The target is the AVR-Pia protein from Pyricularia.

Target sequence: MHFSTIFIPFALAALKVSAAPARFCVYYDGHLPATRVLLMYVRIGTTATITARGHEFEVEAKDQNCKVILTNGKQAPDWLAAEPY

Starting minibinder sequence: HLIKKIIITTIIHRMLSARIQYLLDKYEALQQKIQAAKKSGGDKKQIKRDQAELEKLKQELAKLLKLFKIVTKLLKKLIAIFKSQ

The two are predicted to dock like this:
């Protein structure tokens, strides 16, 4: 049956695309997936202002590690988290 | 029947990927529009409407990204089962 041999490479190609390098850093208030609050999507290579807990933070999404970096050089709060997407 | 599941799951996976990319592009464009309007002292009512739309996009994206992770795991599992036969 030729259909199975054709579709499997196509399905594998779809999975390979989903493993491509992240394009956004996703910012959260909190670290735990069950309780964290989604704040913002920021394209890698750009900056954005996030408002959380009554404060404004300008963050730089520098690379795919999505380390939380404030553009003013100050240390980010422990509760501000980010992950690639 | 396993092959049918792989085909259907692959189609769903590709549709989700395309929808997520479309919404992320929309989100980024709207985010940039809001930023420019704030910088230039634009219409505060329009900024508030655009911010509400941004929040809707954020919540829709969160749901789709969650579903995409589930579908990606399922596709990987189905392909692994097929290869073990």

All structures and effects on binding described here are computed, and none has been tested by experiment.

## Variant 1: position 31

What does Gln31→Tyr do in the binder's first helix?

It is predicted to strengthen binding greatly. Gln31 lies against target Met40 and hydrogen-bonds to the backbone of target Tyr41. Tyrosine keeps the Met40 contact, reaches target Ala48 and bonds instead to the backbone of target Thr49, while binder Gln21 gains packing against target Arg23. The ring probably helps by covering more of the target's strands while still offering a polar tip. This variant becomes the baseline.

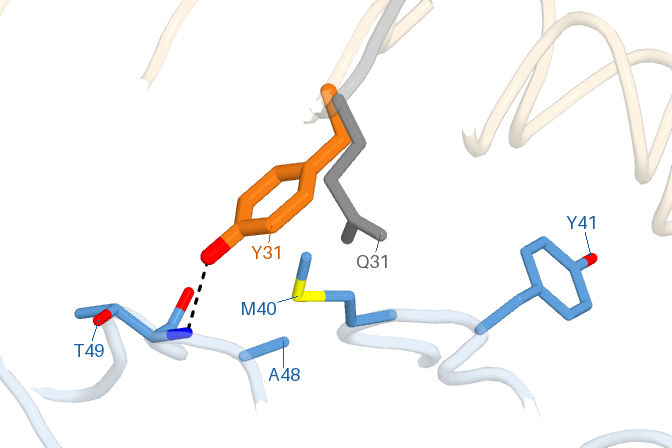
Gln31→Tyr, with the old side chain in gray, the new one in orange, and target Met40, Tyr41, Ala48 and Thr49 in blue. Throughout, dashed lines are the polar contacts of just the one model drawn; the description keeps to bonds found in a majority of the models.

## Variant 2: position 28

What follows from reversing a charge on the first helix with Glu28→Arg?

Predicted affinity decreases sharply. Glu28 rests against target Arg43 and forms a salt bridge with it, whereas the variant cannot be placed reliably on the target. The likely cause is that an attraction gives way to repulsion between arginines. The baseline keeps Glu28.

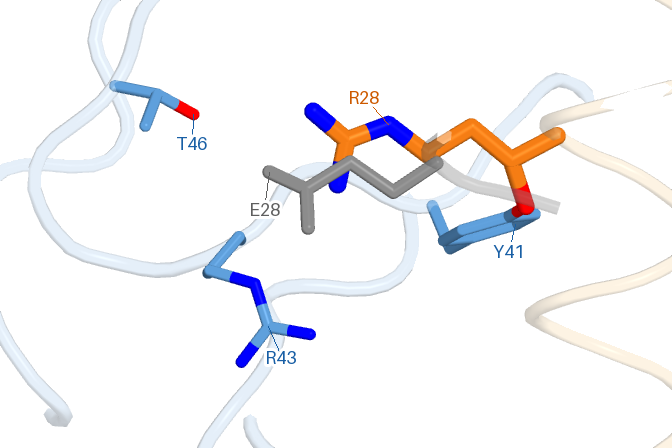
Glu28→Arg beside target Tyr41, Arg43 and Thr46.

## Variant 3: position 35

How does Gln35→Leu, farther along the same helix, affect binding?

Predicted binding is essentially unchanged. Neither side chain makes a lasting contact with the target, so the added hydrophobic surface apparently has nothing to cover. The substitution is not kept.

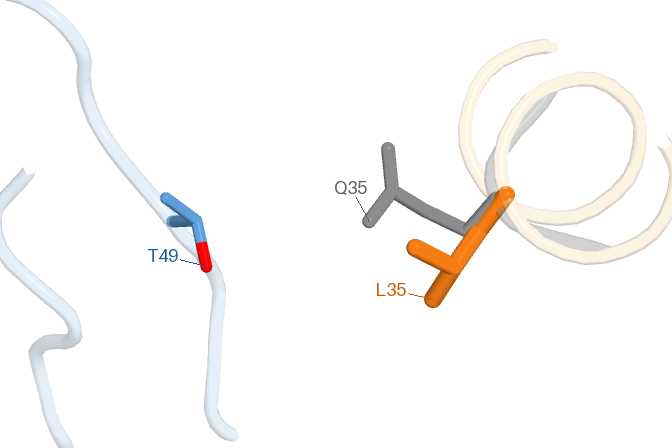
Gln35→Leu shown with target Thr49.

## Variant 4: position 65

What happens with Leu65→Ile, an exchange of isomers in the binder's second helix?

Predicted affinity increases greatly. Both residues sit against target Tyr41 and Tyr85, so the contacts alone do not explain the gain. Isoleucine branches closer to the backbone and may fit these rings more snugly. Ile65 joins Tyr31 in the baseline.

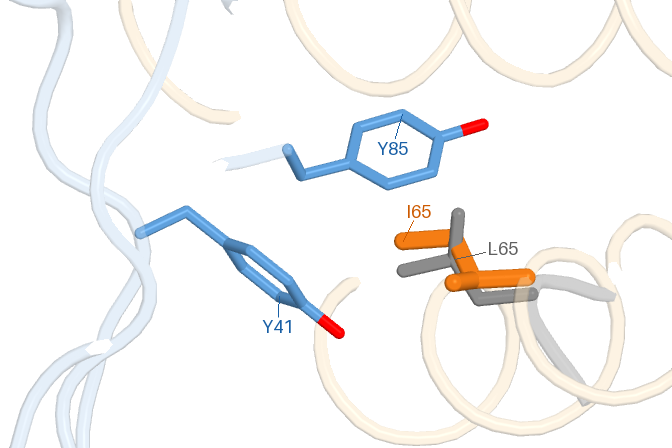
Leu65→Ile with target Tyr41 and Tyr85.

## Variant 5: positions 7, 58 and 61

How does the binder fare with Ile7→Leu + Lys58→Trp + Leu61→Val?

The combination is predicted to be severely damaging. In the baseline, Ile7 on the first helix meets target Phe3 and Phe7. On the second helix, Lys58 lies along target Leu38 and Tyr41 and hydrogen-bonds to the Leu38 backbone, and Leu61 also touches that tyrosine.

The variant yields no trustworthy model of the complex. Tryptophan may crowd the site and lose lysine's side-chain hydrogen bond, and valine may be too short, but their effects cannot be separated. The baseline stands.

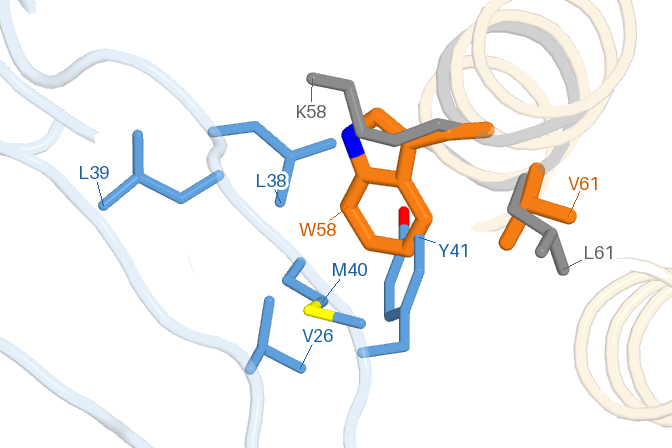
Lys58→Trp + Leu61→Val, laid onto the earlier design's pose, with target Val26, Leu38, Leu39, Met40 and Tyr41.

## Variant 6: position 75

What is the effect of Leu75→Met in the second helix?

It is predicted to be tolerated, with no clear gain. Leucine contacts target Leu15, and the longer methionine reaches target Ala11 too. Binder Ile6 and Thr10 also pick up contacts with target Phe7. Extra contacts need not raise predicted affinity, perhaps because holding a flexible chain still has a cost. Leu75 stays.

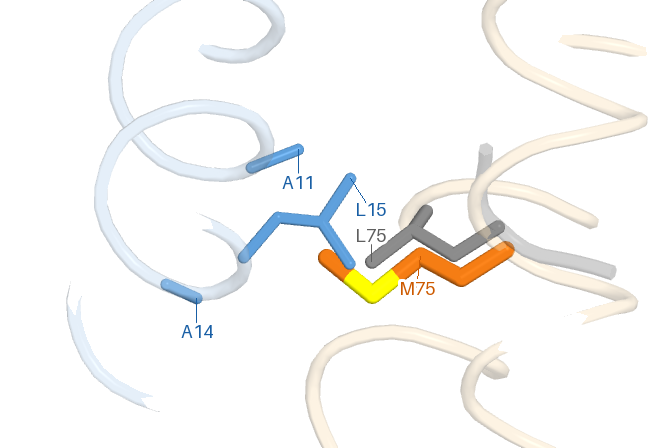
Leu75→Met alongside target Ala11, Ala14 and Leu15.

## Variant 7: positions 3, 58 and 79

What results from Ile3→Lys + Lys58→His + Ile79→Ala?

Predicted binding is greatly reduced. Near the binder's ends, Ile3 normally touches target Phe3 and Ser4, and Ile79 covers Ala11, Leu12 and Leu15 of the target's helix. Binder Lys58 engages target Leu38 and Tyr41.

With these substitutions, the binder's placement becomes uncertain. Adding charge at position 3 and removing bulk at 79 could erode hydrophobic packing, while histidine may lack lysine's reach. No single change can be blamed, and none is kept.

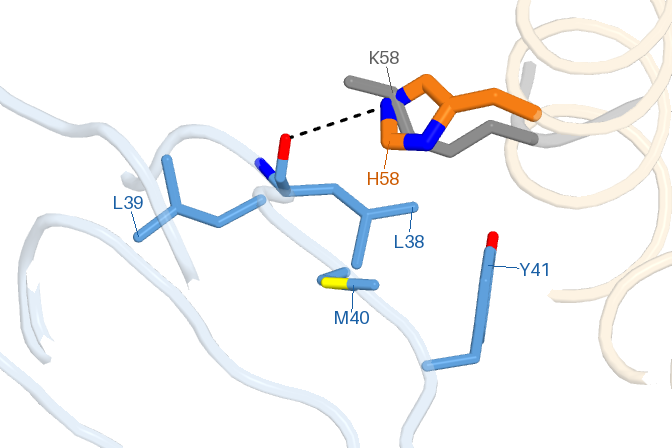
Lys58→His with target Leu38, Leu39, Met40 and Tyr41.

## Variant 8: position 21

What does a positive charge from Gln21→Lys do on the first helix?

Predicted affinity stays about level. Gln21 both touches and hydrogen-bonds to target Arg23, and lysine retains only the packing. Meanwhile, target Ser18 gains a hydrogen bond from binder His13 and loses contact with binder Phe68. Lysine may be flexible enough to hold its charge away from the arginine. The baseline retains Gln21.

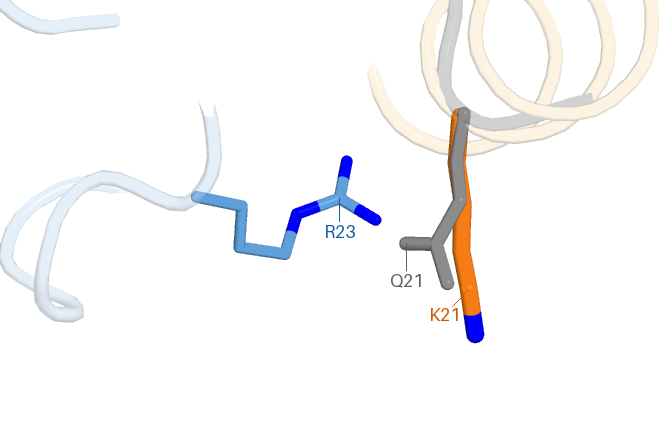
Gln21→Lys next to target Arg23.

## Variant 9: position 79

How does the second helix respond to the shortening Ile79→Val?

The change is computed to be neutral. Isoleucine sits against target Ala11, Leu12 and Leu15, which valine only grazes. This spot seems to accept a slightly smaller hydrophobic residue, though that does not show that alanine would suffice. Ile79 remains.

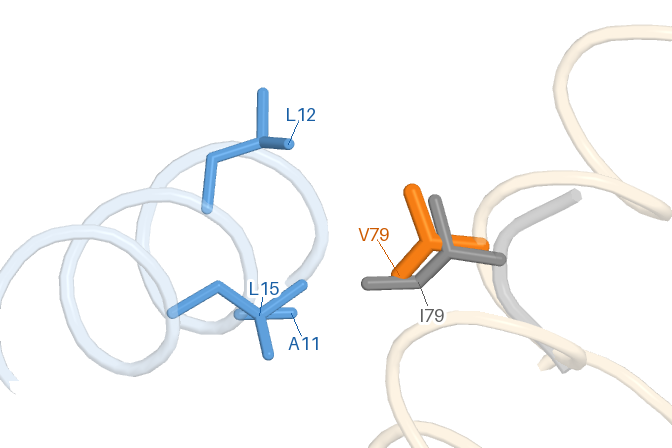
Ile79→Val with target Ala11, Leu12 and Leu15.

## Variant 10: position 83

What comes of Lys83→Ser, near the binder's C terminus?

Predicted binding is much the same. Lysine only brushes target Leu12, and serine has no persistent partner on the target, so there is probably little to lose. The substitution is not carried forward.

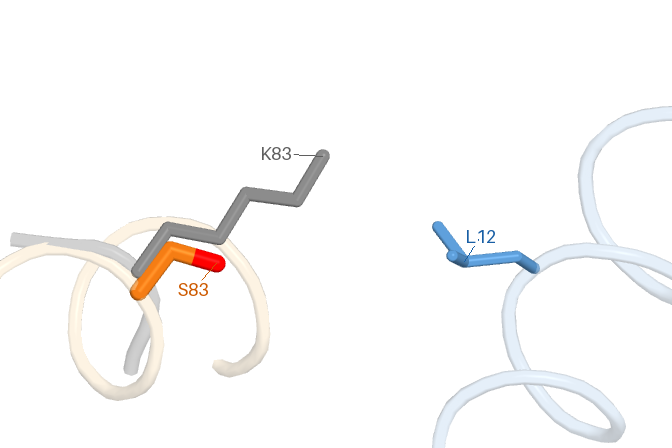
Lys83→Ser shown with target Leu12.

## Variant 11: position 20

What happens when Ile20→Met exchanges hydrophobic residues on the first helix?

It is predicted to weaken binding greatly. Ile20 rests against target Tyr85, but methionine fails to stay in touch with the target. A salt bridge between binder Lys69 and target Glu83 also disappears. The compact, branched shape of isoleucine appears to matter here beyond hydrophobicity alone. The baseline keeps Ile20.

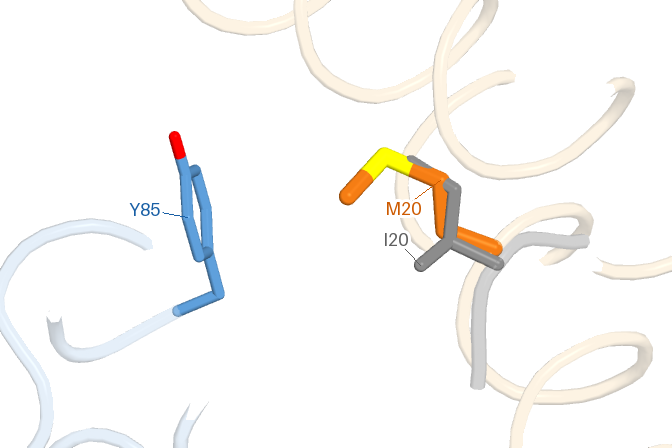
Ile20→Met with target Tyr85.

## Variant 12: positions 13, 61 and 68

What is the combined effect of His13→Ile + Leu61→Ile + Phe68→Gln?

Predicted binding is improved. On the first helix, His13 contacts target Ala14, whereas isoleucine only skims target Ala14, Leu15 and Ser18. On the second, Ile61 preserves leucine's contact with target Tyr41, and Gln68 trades phenylalanine's contact with target Ser18 for a hydrogen bond to target Tyr85.

Elsewhere, binder Leu75 gains target Ala11, but binder Ile65 loses target Tyr41, binder Ile79 loses target Leu15, and binder Lys69 loses its salt bridge to target Glu83. The new hydrogen bond may help outweigh these losses, although no substitution is tested alone. All three enter the baseline.

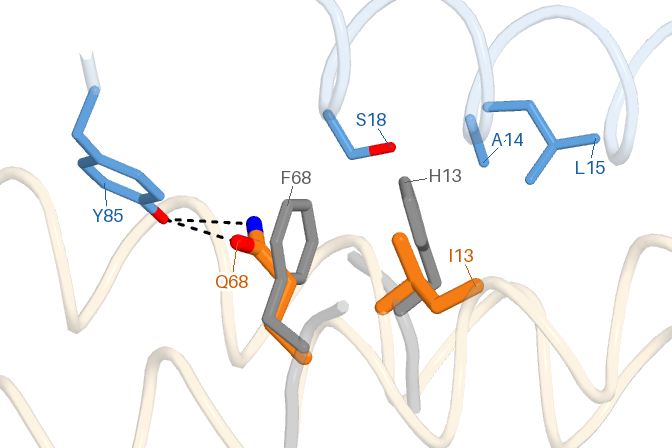
His13→Ile + Phe68→Gln with target Ala14, Leu15, Ser18 and Tyr85.

## Variant 13: position 10

What does the larger side chain of Thr10→Tyr do on the first helix?

It leaves predicted affinity about where it is. Threonine touches target Phe10 and Ala11, while tyrosine spans target Phe10, Ala14 and Val17. Binder Phe82 gains target Phe7, but binder Arg14 loses target Phe10, and binder Leu75 loses target Ala11 and Leu15. Gains and losses along the target's helix plausibly cancel. Thr10 is retained.

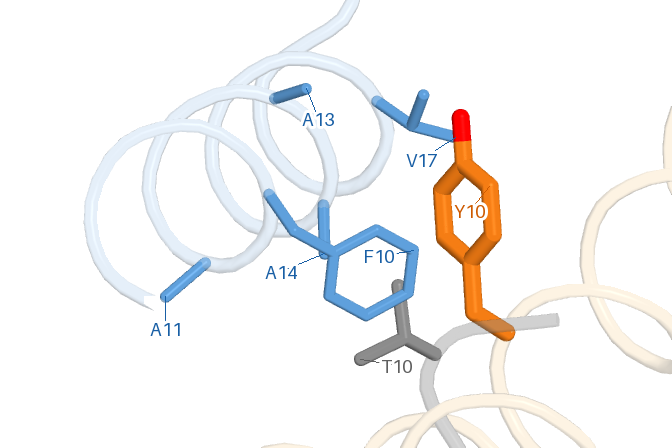
Thr10→Tyr with target Phe10, Ala11, Ala13, Ala14 and Val17.

## Variant 14: positions 25, 28 and 68

How does Asp25→Tyr + Glu28→Gln + Gln68→Met compare with the baseline?

It is computed to be highly unfavorable. In the baseline, Asp25 forms salt bridges with target Arg23 and Arg43, Glu28 also pairs with that Arg43, and Gln68 hydrogen-bonds to target Tyr85. No dependable bound arrangement emerges for the variant. Loss of the negative charges is a reasonable explanation, consistent with Glu28→Arg, but tyrosine's bulk or the removal of the Gln68 amide may contribute. The set is dropped.

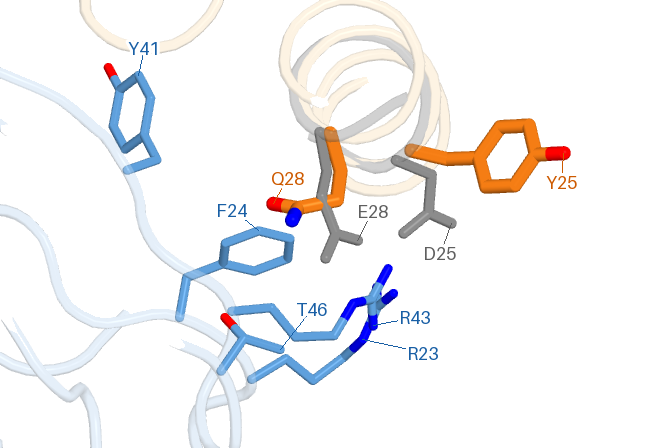
Asp25→Tyr + Glu28→Gln, laid onto the earlier design's pose, with target Arg23, Phe24, Tyr41, Arg43 and Thr46.

## Variant 15: position 21

What does a negative charge from Gln21→Asp do?

It is predicted to be tolerated, without a clear advantage. A salt bridge to target Arg23 replaces glutamine's hydrogen bond and packing, and binder Lys69 no longer sits near the like charge of target Arg36. Because glutamine, lysine and aspartate each fare about as well as their baselines, charge seems to matter little at this position, possibly because water screens it. Gln21 stays.

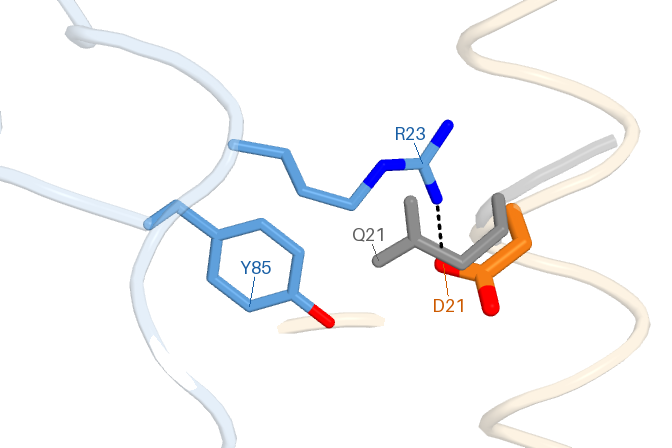
Gln21→Asp with target Arg23 and Tyr85.

## Variant 16: positions 14, 24 and 65

Where does Arg14→Trp + Leu24→Ser + Ile65→Glu leave the binder?

Predicted affinity decreases steeply. On the baseline's first helix, Arg14 lies against target Phe10 and Ala14, and Leu24 nestles among target Phe24, Tyr41 and Tyr85. Ile65 meets the same Tyr85 from the second helix.

The modeled complex is too uncertain to show new contacts. Serine probably leaves a gap in this aromatic patch and glutamate brings a charge into it, though tryptophan could also be responsible. The baseline is unchanged.

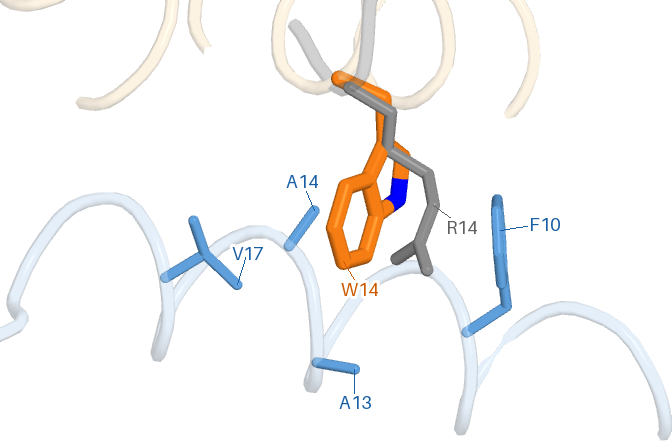
Arg14→Trp with target Phe10, Ala13, Ala14 and Val17.

## What the predictions favor

The best design overall is variant 12, which carries His13→Ile + Gln31→Tyr + Leu61→Ile + Leu65→Ile + Phe68→Gln. Its interface is modeled with confidence, and it is predicted to bind far more strongly than the starting design.

Final sequence: HLIKKIIITTIIIRMLSARIQYLLDKYEALYQKIQAAKKSGGDKKQIKRDQAELEKLKQEIAKLIKLQKIVTKLLKKLIAIFKSQ

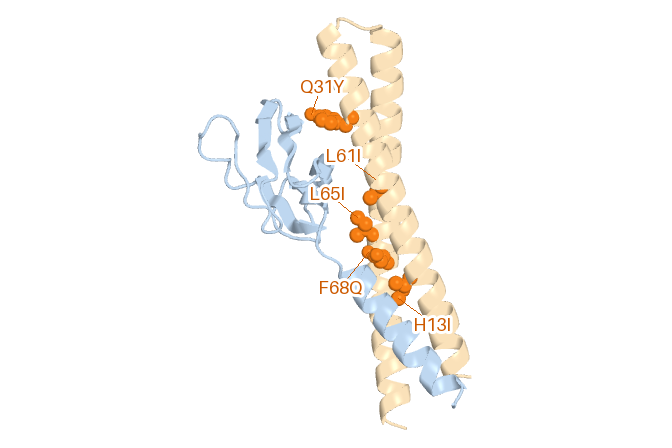
The whole final complex, with the target in pale blue, the binder in pale orange and the side chains that differ from the start as orange spheres.

The predictions favor branched hydrophobic residues at binder positions 20, 24, 61 and 65, facing the patch formed by target Phe24, Tyr41 and Tyr85. Shape matters: isoleucine is strongly preferred to methionine at 20 and to leucine at 65. They also favor tyrosine at binder position 31, covering target Met40 and Ala48 and bonding to the backbone of target Thr49.

Among polar contacts, they favor keeping binder Asp25 and Glu28 opposite the target's Arg23 and Arg43, binder Lys58 at the backbone of target Leu38 and Leu39, and binder Gln68 beside target Tyr85. Of these, only Glu28 is tested on its own. The target's helix is met by largely hydrophobic surfaces and appears more forgiving, with single substitutions at binder positions 10, 75 and 79 making little predicted difference.

The clearest things to avoid are arginine at binder position 28 and methionine at 20. The combined variants also argue, less directly, against removing the acidic pair, replacing Lys58, or putting small polar or charged residues at binder positions 24 and 65.